Minibinder mutations against a transketolase-like pyrimidine-binding domain

The target is a transketolase-like pyrimidine-binding domain-containing protein from unclassified Candidatus Peregrinibacteria.

Target sequence: MILKLANKYRNIVVLSSGTTGTQVCAEFAKFFPNRYFTFGEAEGNIASSSAGFALRGKMPVIVADRDFLTGAFEQIRDDICESNLNVKIIINGSNSEEKKLADLLPNMKIYSETGADDLENIFFEYGPAVVFV

Starting binder sequence: DIQPLEVLNIKVTEDTADETLEEVLDKLFDLAKELLGDDDDIDVKIEEAPNYIEIEYKSEDYVFFVVIFKYPDRFRIVILLEPVD

Computed backbone of the complex, before any changes:
């Protein structure tokens, strides 16, 4: 999924958070190890680092477990969304509480029930986006 | 390949922010010299936005990139290292 888009869009880098987010990225990490990052811990630092990547012209894609928006809310709001940076967040799992948090994020585009074919459209549009899968 | 090096949080107040920023900039330049080697060819570019400062320390082979997000009670500093193409 992301692997096909990474072949087309060379500026994609992937950052994973949590057990499920990291497992989802295993194939990407195998084929593009120099475009894949995991810090193993602080969700906020993953979000802040993504803002740095975006400022250098990359399109960071964070692949995370449920509750990532709760754990990194300040960094997502302040470092990514306030400046309208081109960071994409994919959240594995359904969570009505996190969807409500997403509504509080400035400039954030929110997608749910998204199929694989819709990800390219989401990535094509500039700006912060969160996709609940 | 860009490498994420560090995310730092430094507490400030309205009264200490300017002095703290000056100290941070001094330390960042020292770190850039340590990481990039020679200091005779380090180009420095600074760009300001309303809520952050971007600093690029560029040598022949590498760029040490820093963004300083400025908040009322802290600076958040993101540091990356990337090769020059």
């Amino acid at each position: 999924m992301i692997l096909k888009l990474a072949n087309k869009y060379r500026n994609i880098v992937v950052l994973s958070s949590g057990t499920t987010g990291t497992q989802v990225c295993a194939e990407f990490a195998k084929f593009f190890p120099n475009r894949y990052f995991t810090f193993g811990e602080a969700e906020g630092n993953i979000a802040s680092s993504s803002a740095g990547f975006a400022l250098r012209g990359k399109m960071p894609v964070i692949v995370a477990d449920r509750d990532f928006l709760t754990g990194a809310f300040e960094q997502i709001r302040d470092d990514i969304c306030e400046s309208n940076l081109n960071v994409k967040i994919i959240i594995n799992g359904s969570n009505s509480e996190e969807k409500k948090l997403a509504d509080l994020l400035p400039n954030m585009k929110i997608y749910s029930e998204t199929g694989a074919d819709d990800l390219e459209n989401i990535f094509f549009e500039y700006g912060p986006a969160v996709v609940f899968v | 390949d860009i490498q994420p090096l560090e995310v730092l949080n430094i507490k400030v107040t309205e009264d200490t922010a300017d002095e703290t920023l000056e100290e941070v900039l001094d330390k960042l330049f020292d770190l850039a010299k340590e990481l990039l080697g020679d200091d005779d060819d380090i180009d420095v570019k600074i760009e300001e936005a309303p809520n952050y400062i971007e600093i690029e320390y560029k040598s022949e082979d590498y760029v040490f990139f820093v963004v300083i997000f400025k908040y009322p009670d802290r600076f958040r500093i993101v540091i990356l290292l990337e090769p020059v193409d």

Every structure and outcome described here is a computational prediction, not a measurement.

1. The binder mutations E54Q and F65N lower predicted affinity relative to the starting design, which remains the template (the best design so far). In strand 4, F65 lies against target L55 and R56; asparagine hydrogen-bonds to R56 but gives up L55. Position 54, in strand 3, only grazes the target as either residue. The new polar contact may not repay the lost hydrophobic cover.

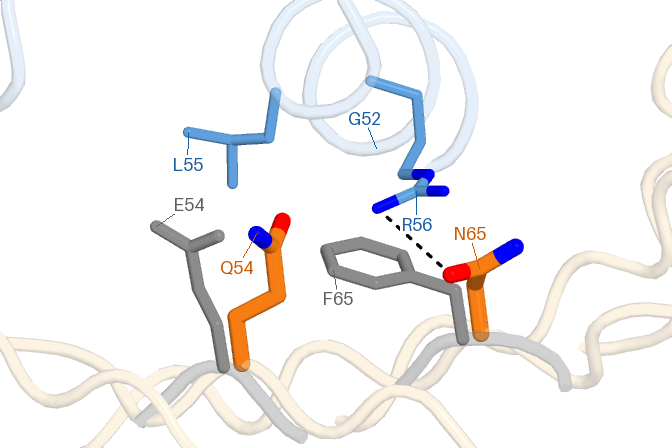
F65N and E54Q near target G52, L55 and R56, with old side chains in gray, new ones in orange and target residues in blue. Each close-up shows one of several predicted models, with close polar atoms joined by dashes; the description keeps to bonds found in a majority of the models.

2. Together, E54R, V63F and V78I are predicted to be harmless but no better, so the template stays. R54 hydrogen-bonds to the backbone of target L55, and F63 in strand 4 rests against target R56, where the original residues made only glancing contact. In strand 5, isoleucine meets target S48 as valine did. The added contacts bring no evident benefit.

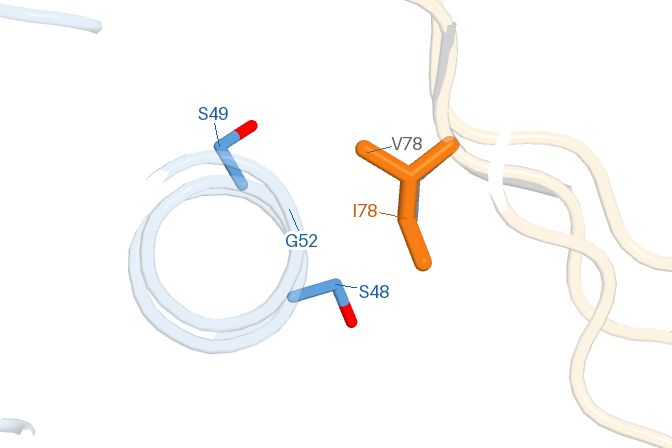
V78I beside target S48, S49 and G52.

3. The mutant with Y71F and R76A shows a large predicted loss and is dropped. In the template, Y71 in strand 4 hydrogen-bonds to target D79 and the backbone of D78, while R76 in strand 5 forms a salt bridge with D79. The mutant cannot be placed reliably on the target. Removing both a hydroxyl and a positive charge plausibly leaves this acidic patch without partners.

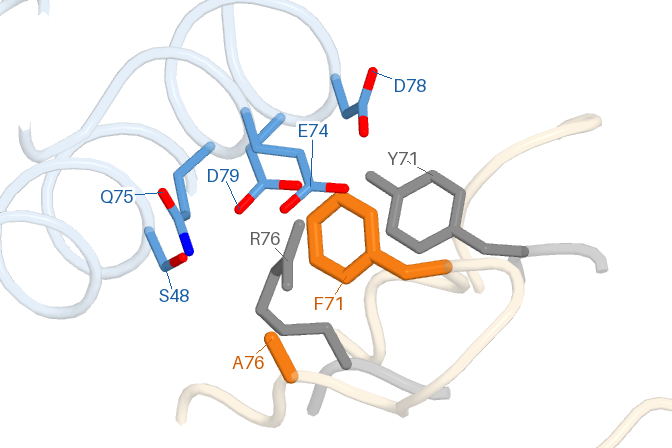
Y71F and R76A with target S48, E74, Q75, D78 and D79.

4. With D1L and P4G, predicted affinity falls, and neither is kept. The terminal D1 hydrogen-bonds to target N34, which leucine merely brushes. P4 in strand 1 nestles against target F37, F39 and F53, whereas glycine has no side chain to offer these rings. Binder L5 picks up target F39 and S49, apparently without making up the difference.

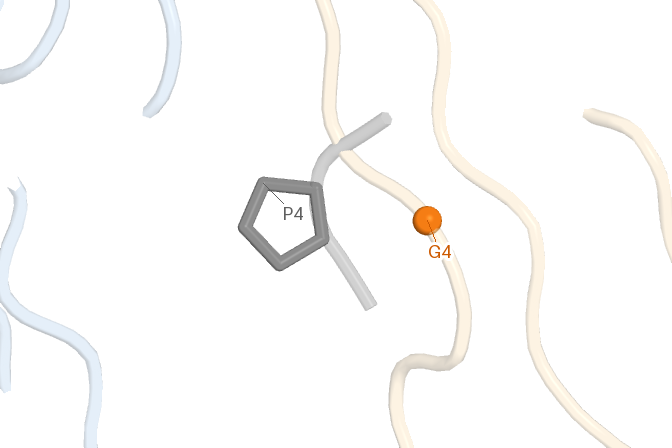
P4G, with the old binder laid onto the new pose and no target residue close enough to draw.

5. Q3Y, N51K and Y52R leave predicted affinity about level, and the template is unchanged. The loop residue N51 hydrogen-bonds to target S83, while lysine only skims target E82. At position 52 in strand 3, arginine keeps the tyrosine's contact with target L55 and takes over the bond to S83, which may even things out. Y3 in strand 1 loses the glutamine's faint contact with target F37.

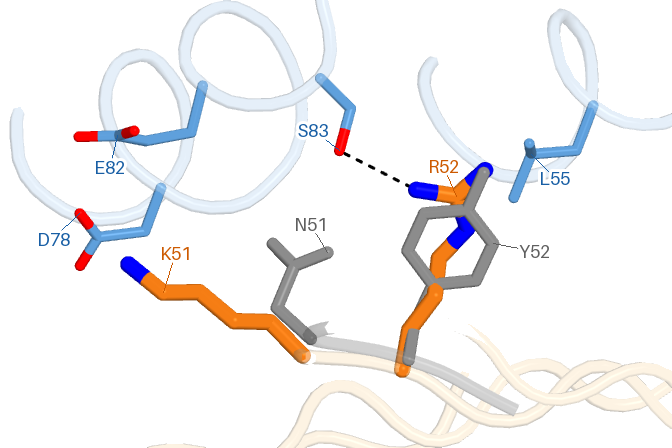
Y52R and N51K near target L55, D78, E82 and S83.

6. Combining V63A with Y71F is predicted to be harmful, and the mutant is set aside. F71 still leans on target D78 but, lacking the hydroxyl, loses the tyrosine's hydrogen bonds to D78 and D79. Alanine at 63 gives up only a marginal contact with target R56. The hydroxyl is therefore the likelier cause, though it is not tested alone.

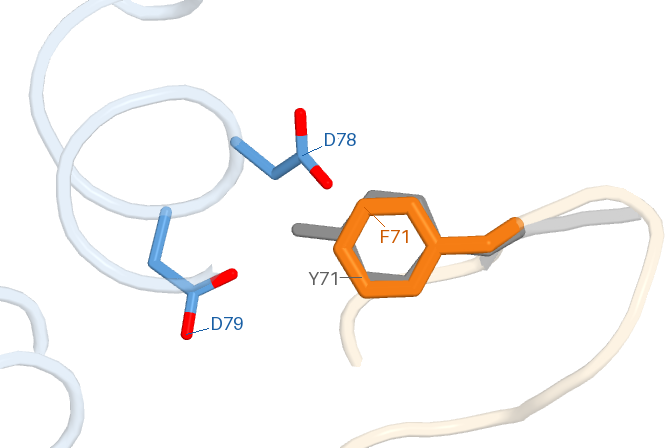
Y71F next to target D78 and D79.

7. The N51Y, V67I and E82Q mutant underperforms badly in silico and is discarded. Binder E82 in strand 5 forms a salt bridge with target R56, whereas neutral glutamine finds no stable partner. Y51 loses the hydrogen bond to target S83. I67 in strand 4 retains the valine's contact with target L55, but binder F65 slips off that leucine. Any of these changes could contribute.

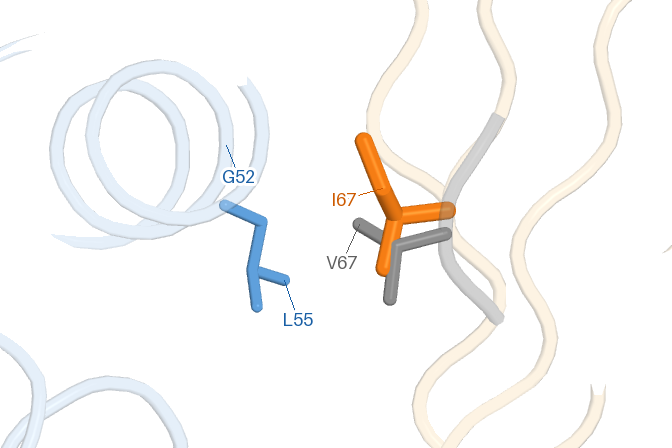
V67I beside target G52 and L55.

8. Predicted affinity falls steeply with N51Y, E54L and R76Y, and the template stands. The mutant has no dependable binding pose, so its contacts cannot be read. It replaces the asparagine bonded to target S83, a glutamate at the fringe of target L55, and the arginine paired with target D79. Tyrosine cannot balance that aspartate's charge, which may be part of the problem.

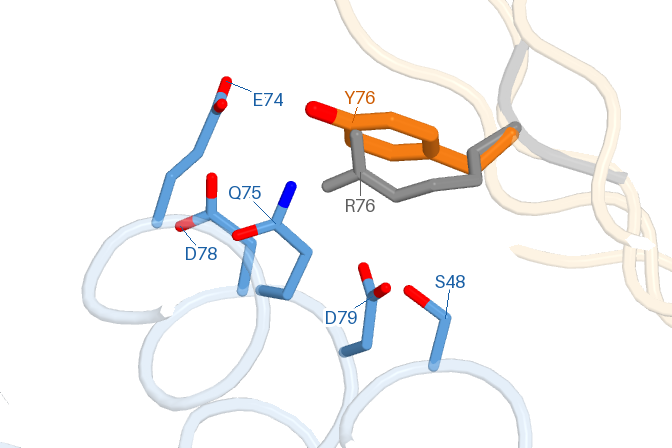
R76Y laid onto the earlier design's pose, with target S48, E74, Q75, D78 and D79.

9. N9T and I10V give a predicted gain, and this mutant becomes the template. Neither strand 1 position holds a lasting contact with the target, before or after. Elsewhere, binder R74 adds a salt bridge to target D78 and binder R76 adds one to target E74, while F65 loses target L55. Threonine and valine both suit β-strands and might subtly reposition the sheet, but the contacts do not show how the effect arises.

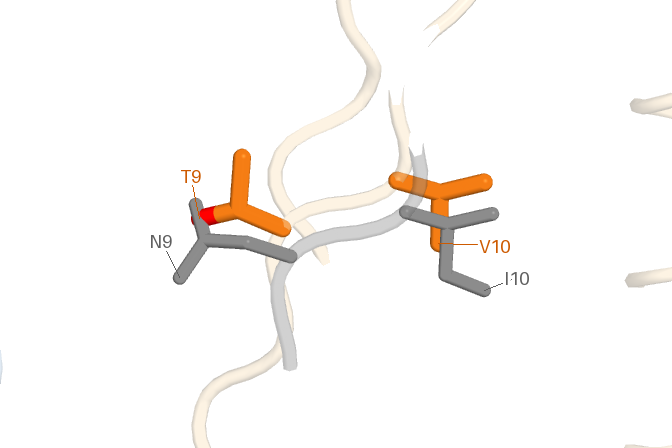
N9T and I10V, with no target residue close enough to draw.

10. E54Y, V67T and R76E are predicted to be very harmful together and are not retained. In the template, R76 bridges target E74 and D79, V67 touches target L55, and E54 sits at that leucine's edge. No trustworthy pose emerges for the mutant. Glutamate at 76 would face negative charges, making repulsion a likely factor, while threonine would bring a hydroxyl to a hydrophobic contact.

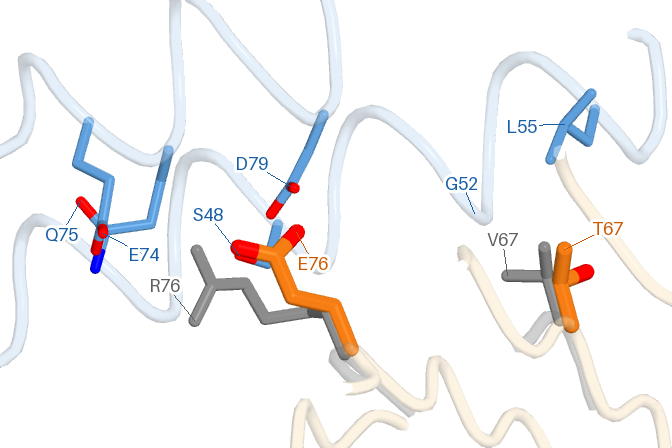
R76E and V67T laid onto the earlier design's pose, with target S48, G52, L55, E74, Q75 and D79.

11. With D39E, N51K and E82D, predicted affinity rises, and all three pass into the new template. N51 has no steady partner in the preceding template, whereas K51 forms a salt bridge with target E82. The shorter binder D82 preserves the bridge to target R56, and loop position 39 stays out of contact. Binder F65 and F69 also gain target L55, and L80 gains target F53. The lysine is an appealing explanation, but it is not isolated, and it made no such bridge in mutant 5.

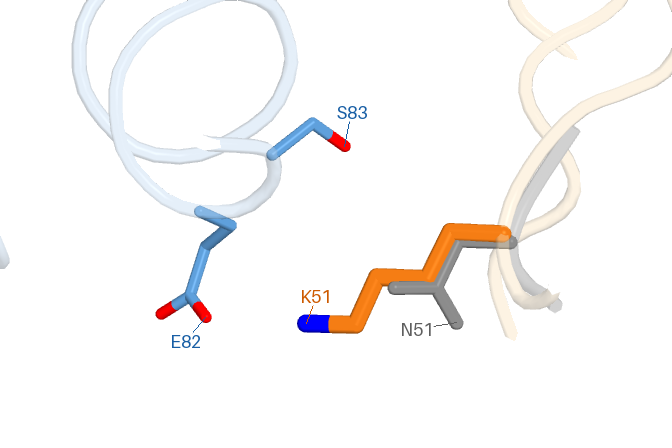
N51K near target E82 and S83.

12. The combination of I2L, E56D and F69L produces a large predicted loss and is rejected. F69 in strand 4 spans target A51, L55 and D79, but the smaller leucine reaches only D79. Near the N-terminus, L2 keeps the isoleucine's contacts with target F53 and R56 but loses K58. D56 in strand 3 still pairs with target R56, as glutamate did. Binder F65 also leaves L55, and the K51 salt bridge disappears, suggesting a generally looser fit.

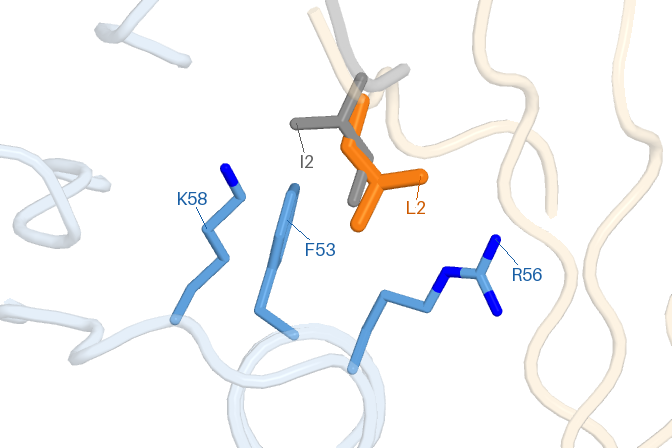
I2L with target F53, R56 and K58.

13. The T20K and Y52R mutant underperforms the template in silico and is not adopted. Position 20, in the binder's helix, makes no stable target contact as either residue. R52 again keeps the contact with target L55 and adds a hydrogen bond to target S83, but binder F69 loses L55 and L80 loses target F53. Since Y52R was part of a neutral combination in mutant 5, its effect may depend on the surrounding sequence.

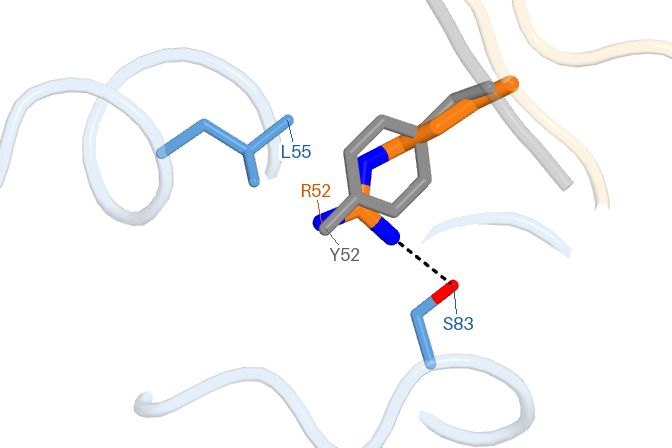
Y52R beside target L55 and S83.

14. V67T, F69M and L80K sharply reduce predicted affinity, leaving the template in place. T67 and M69 touch the same target residues as their predecessors. In strand 5, L80 covers target G52 and F53, while lysine shifts to F37 and F53, and binder I2 loses target F53 and R56. A charge beside aromatic rings and a hydroxyl against target L55 may both be costly even where contact persists.

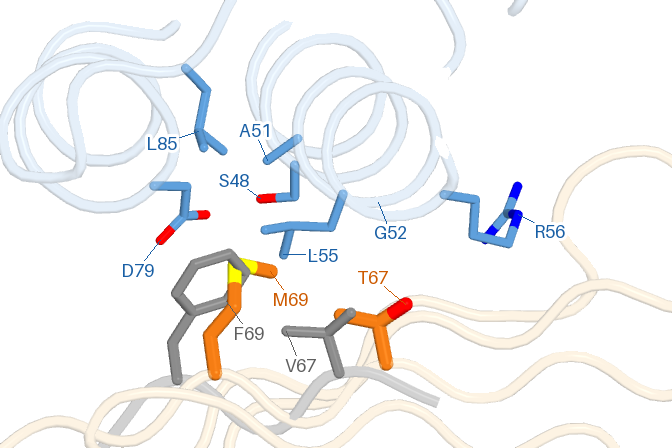
F69M and V67T among target residues including A51, G52, L55, R56 and D79.

15. Pairing T20K with I55V makes no appreciable difference to predicted affinity, so the template is retained. Neither the helix position nor binder position 55 in strand 3 engages the target, before or after. T20K thus appears tolerated, which points to Y52R as the more probable source of the loss in mutant 13.

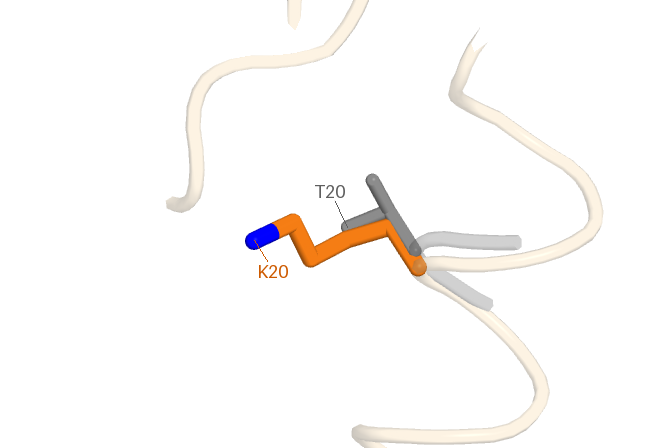
T20K, with no target residue near enough to be shown.

16. P4Y, K51R and F69N bring a severe predicted loss, and none is carried forward. The model cannot settle on a pose for this mutant. Tyrosine may be too bulky for the proline's place against target F37, F39 and F53, and asparagine is a small, polar substitute for the ring over target A51 and L55. Arginine keeps the charge with which K51 pairs with target E82, but its own effect is unknown.

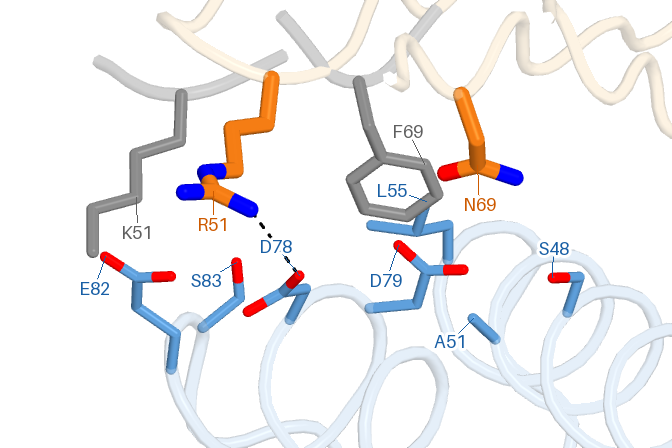
F69N and K51R with target residues including A51, L55, D79, E82 and S83.

17. With P4L and R74Y, predicted affinity drops far below that of the template, which is kept. Leucine meets the same target phenylalanines as proline, but binder V7 loses target S48. In strand 5, tyrosine trades the salt bridges from R74 to target E74 and D78 for a hydrogen bond to target Q75. Binder R76 also loses its bridge to E74. Either the missing charge or a shifted strand 1 could be responsible.

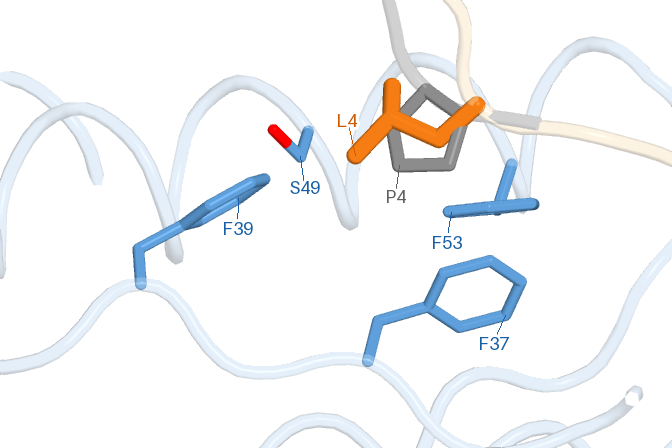
P4L against target F37, F39, S49 and F53.

18. The mutant carrying P4L, D30E and D40S underperforms by a wide margin in silico and is also dropped. Positions 30 (helix) and 40 (loop) stay clear of the target. L4 keeps the proline's aromatic partners and adds target S49, yet V7 again loses target S48 and R76 its bridge to target E74. The same losses now appear with R74 intact, which implicates P4L. The larger, more flexible leucine may displace the binder's sheet.

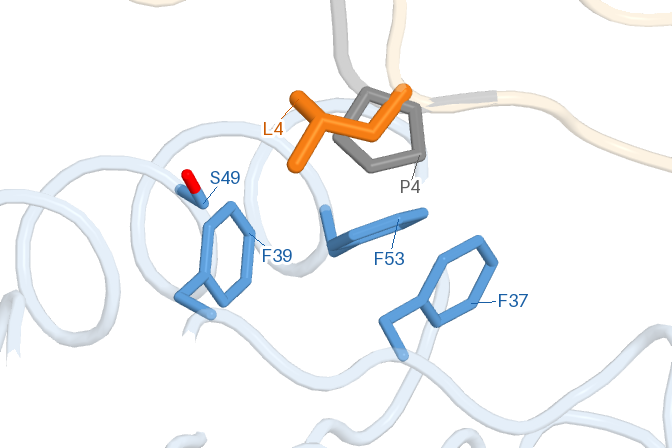
P4L with target F37, F39, S49 and F53.

The best design is mutant 11, which carries N9T, I10V, D39E, N51K and E82D. It far outperforms the starting design in silico, and its interface is predicted with confidence.

Final binder sequence: DIQPLEVLTVKVTEDTADETLEEVLDKLFDLAKELLGDEDDIDVKIEEAPKYIEIEYKSEDYVFFVVIFKYPDRFRIVILLDPVD

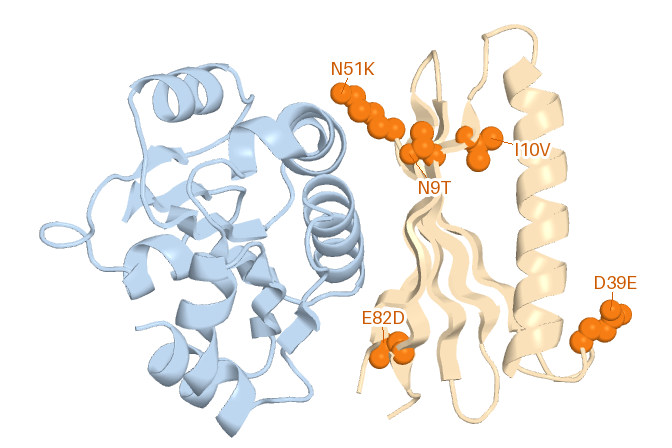
The final complex, with the target in pale blue, the binder in pale orange and the side chains that differ from the start as orange spheres.

The predictions favor a binder sheet that matches both the hydrophobic and the charged parts of this target, although mutations made in groups leave individual contributions uncertain. Against target F37, F39 and F53, they favor the compact P4, supported by I2 and L80 at F53. Around target A51 and L55, they favor aromatic and nonpolar side chains: Y52, F65, V67 and F69. Binder V7 and V78 cover target S48, and D1 hydrogen-bonds to target N34.

The acidic patch of target E74, D78 and D79 is best served in the models by binder R74 and R76 and the hydroxyl of Y71. Target R56 pairs with acidic side chains at binder positions 56 and 82, and target E82 can be met by lysine at 51. Threonine and valine at 9 and 10 are favored as a pair despite making no steady contact.

The predictions argue against removing or reversing the charge at 74 or 76, neutralizing 82, losing the hydroxyl at 71, replacing P4, and putting polar or smaller side chains at 65, 67, 69 or 80. Extra contacts at the rim, such as those from positions 54 and 63, are not enough by themselves to raise predicted affinity.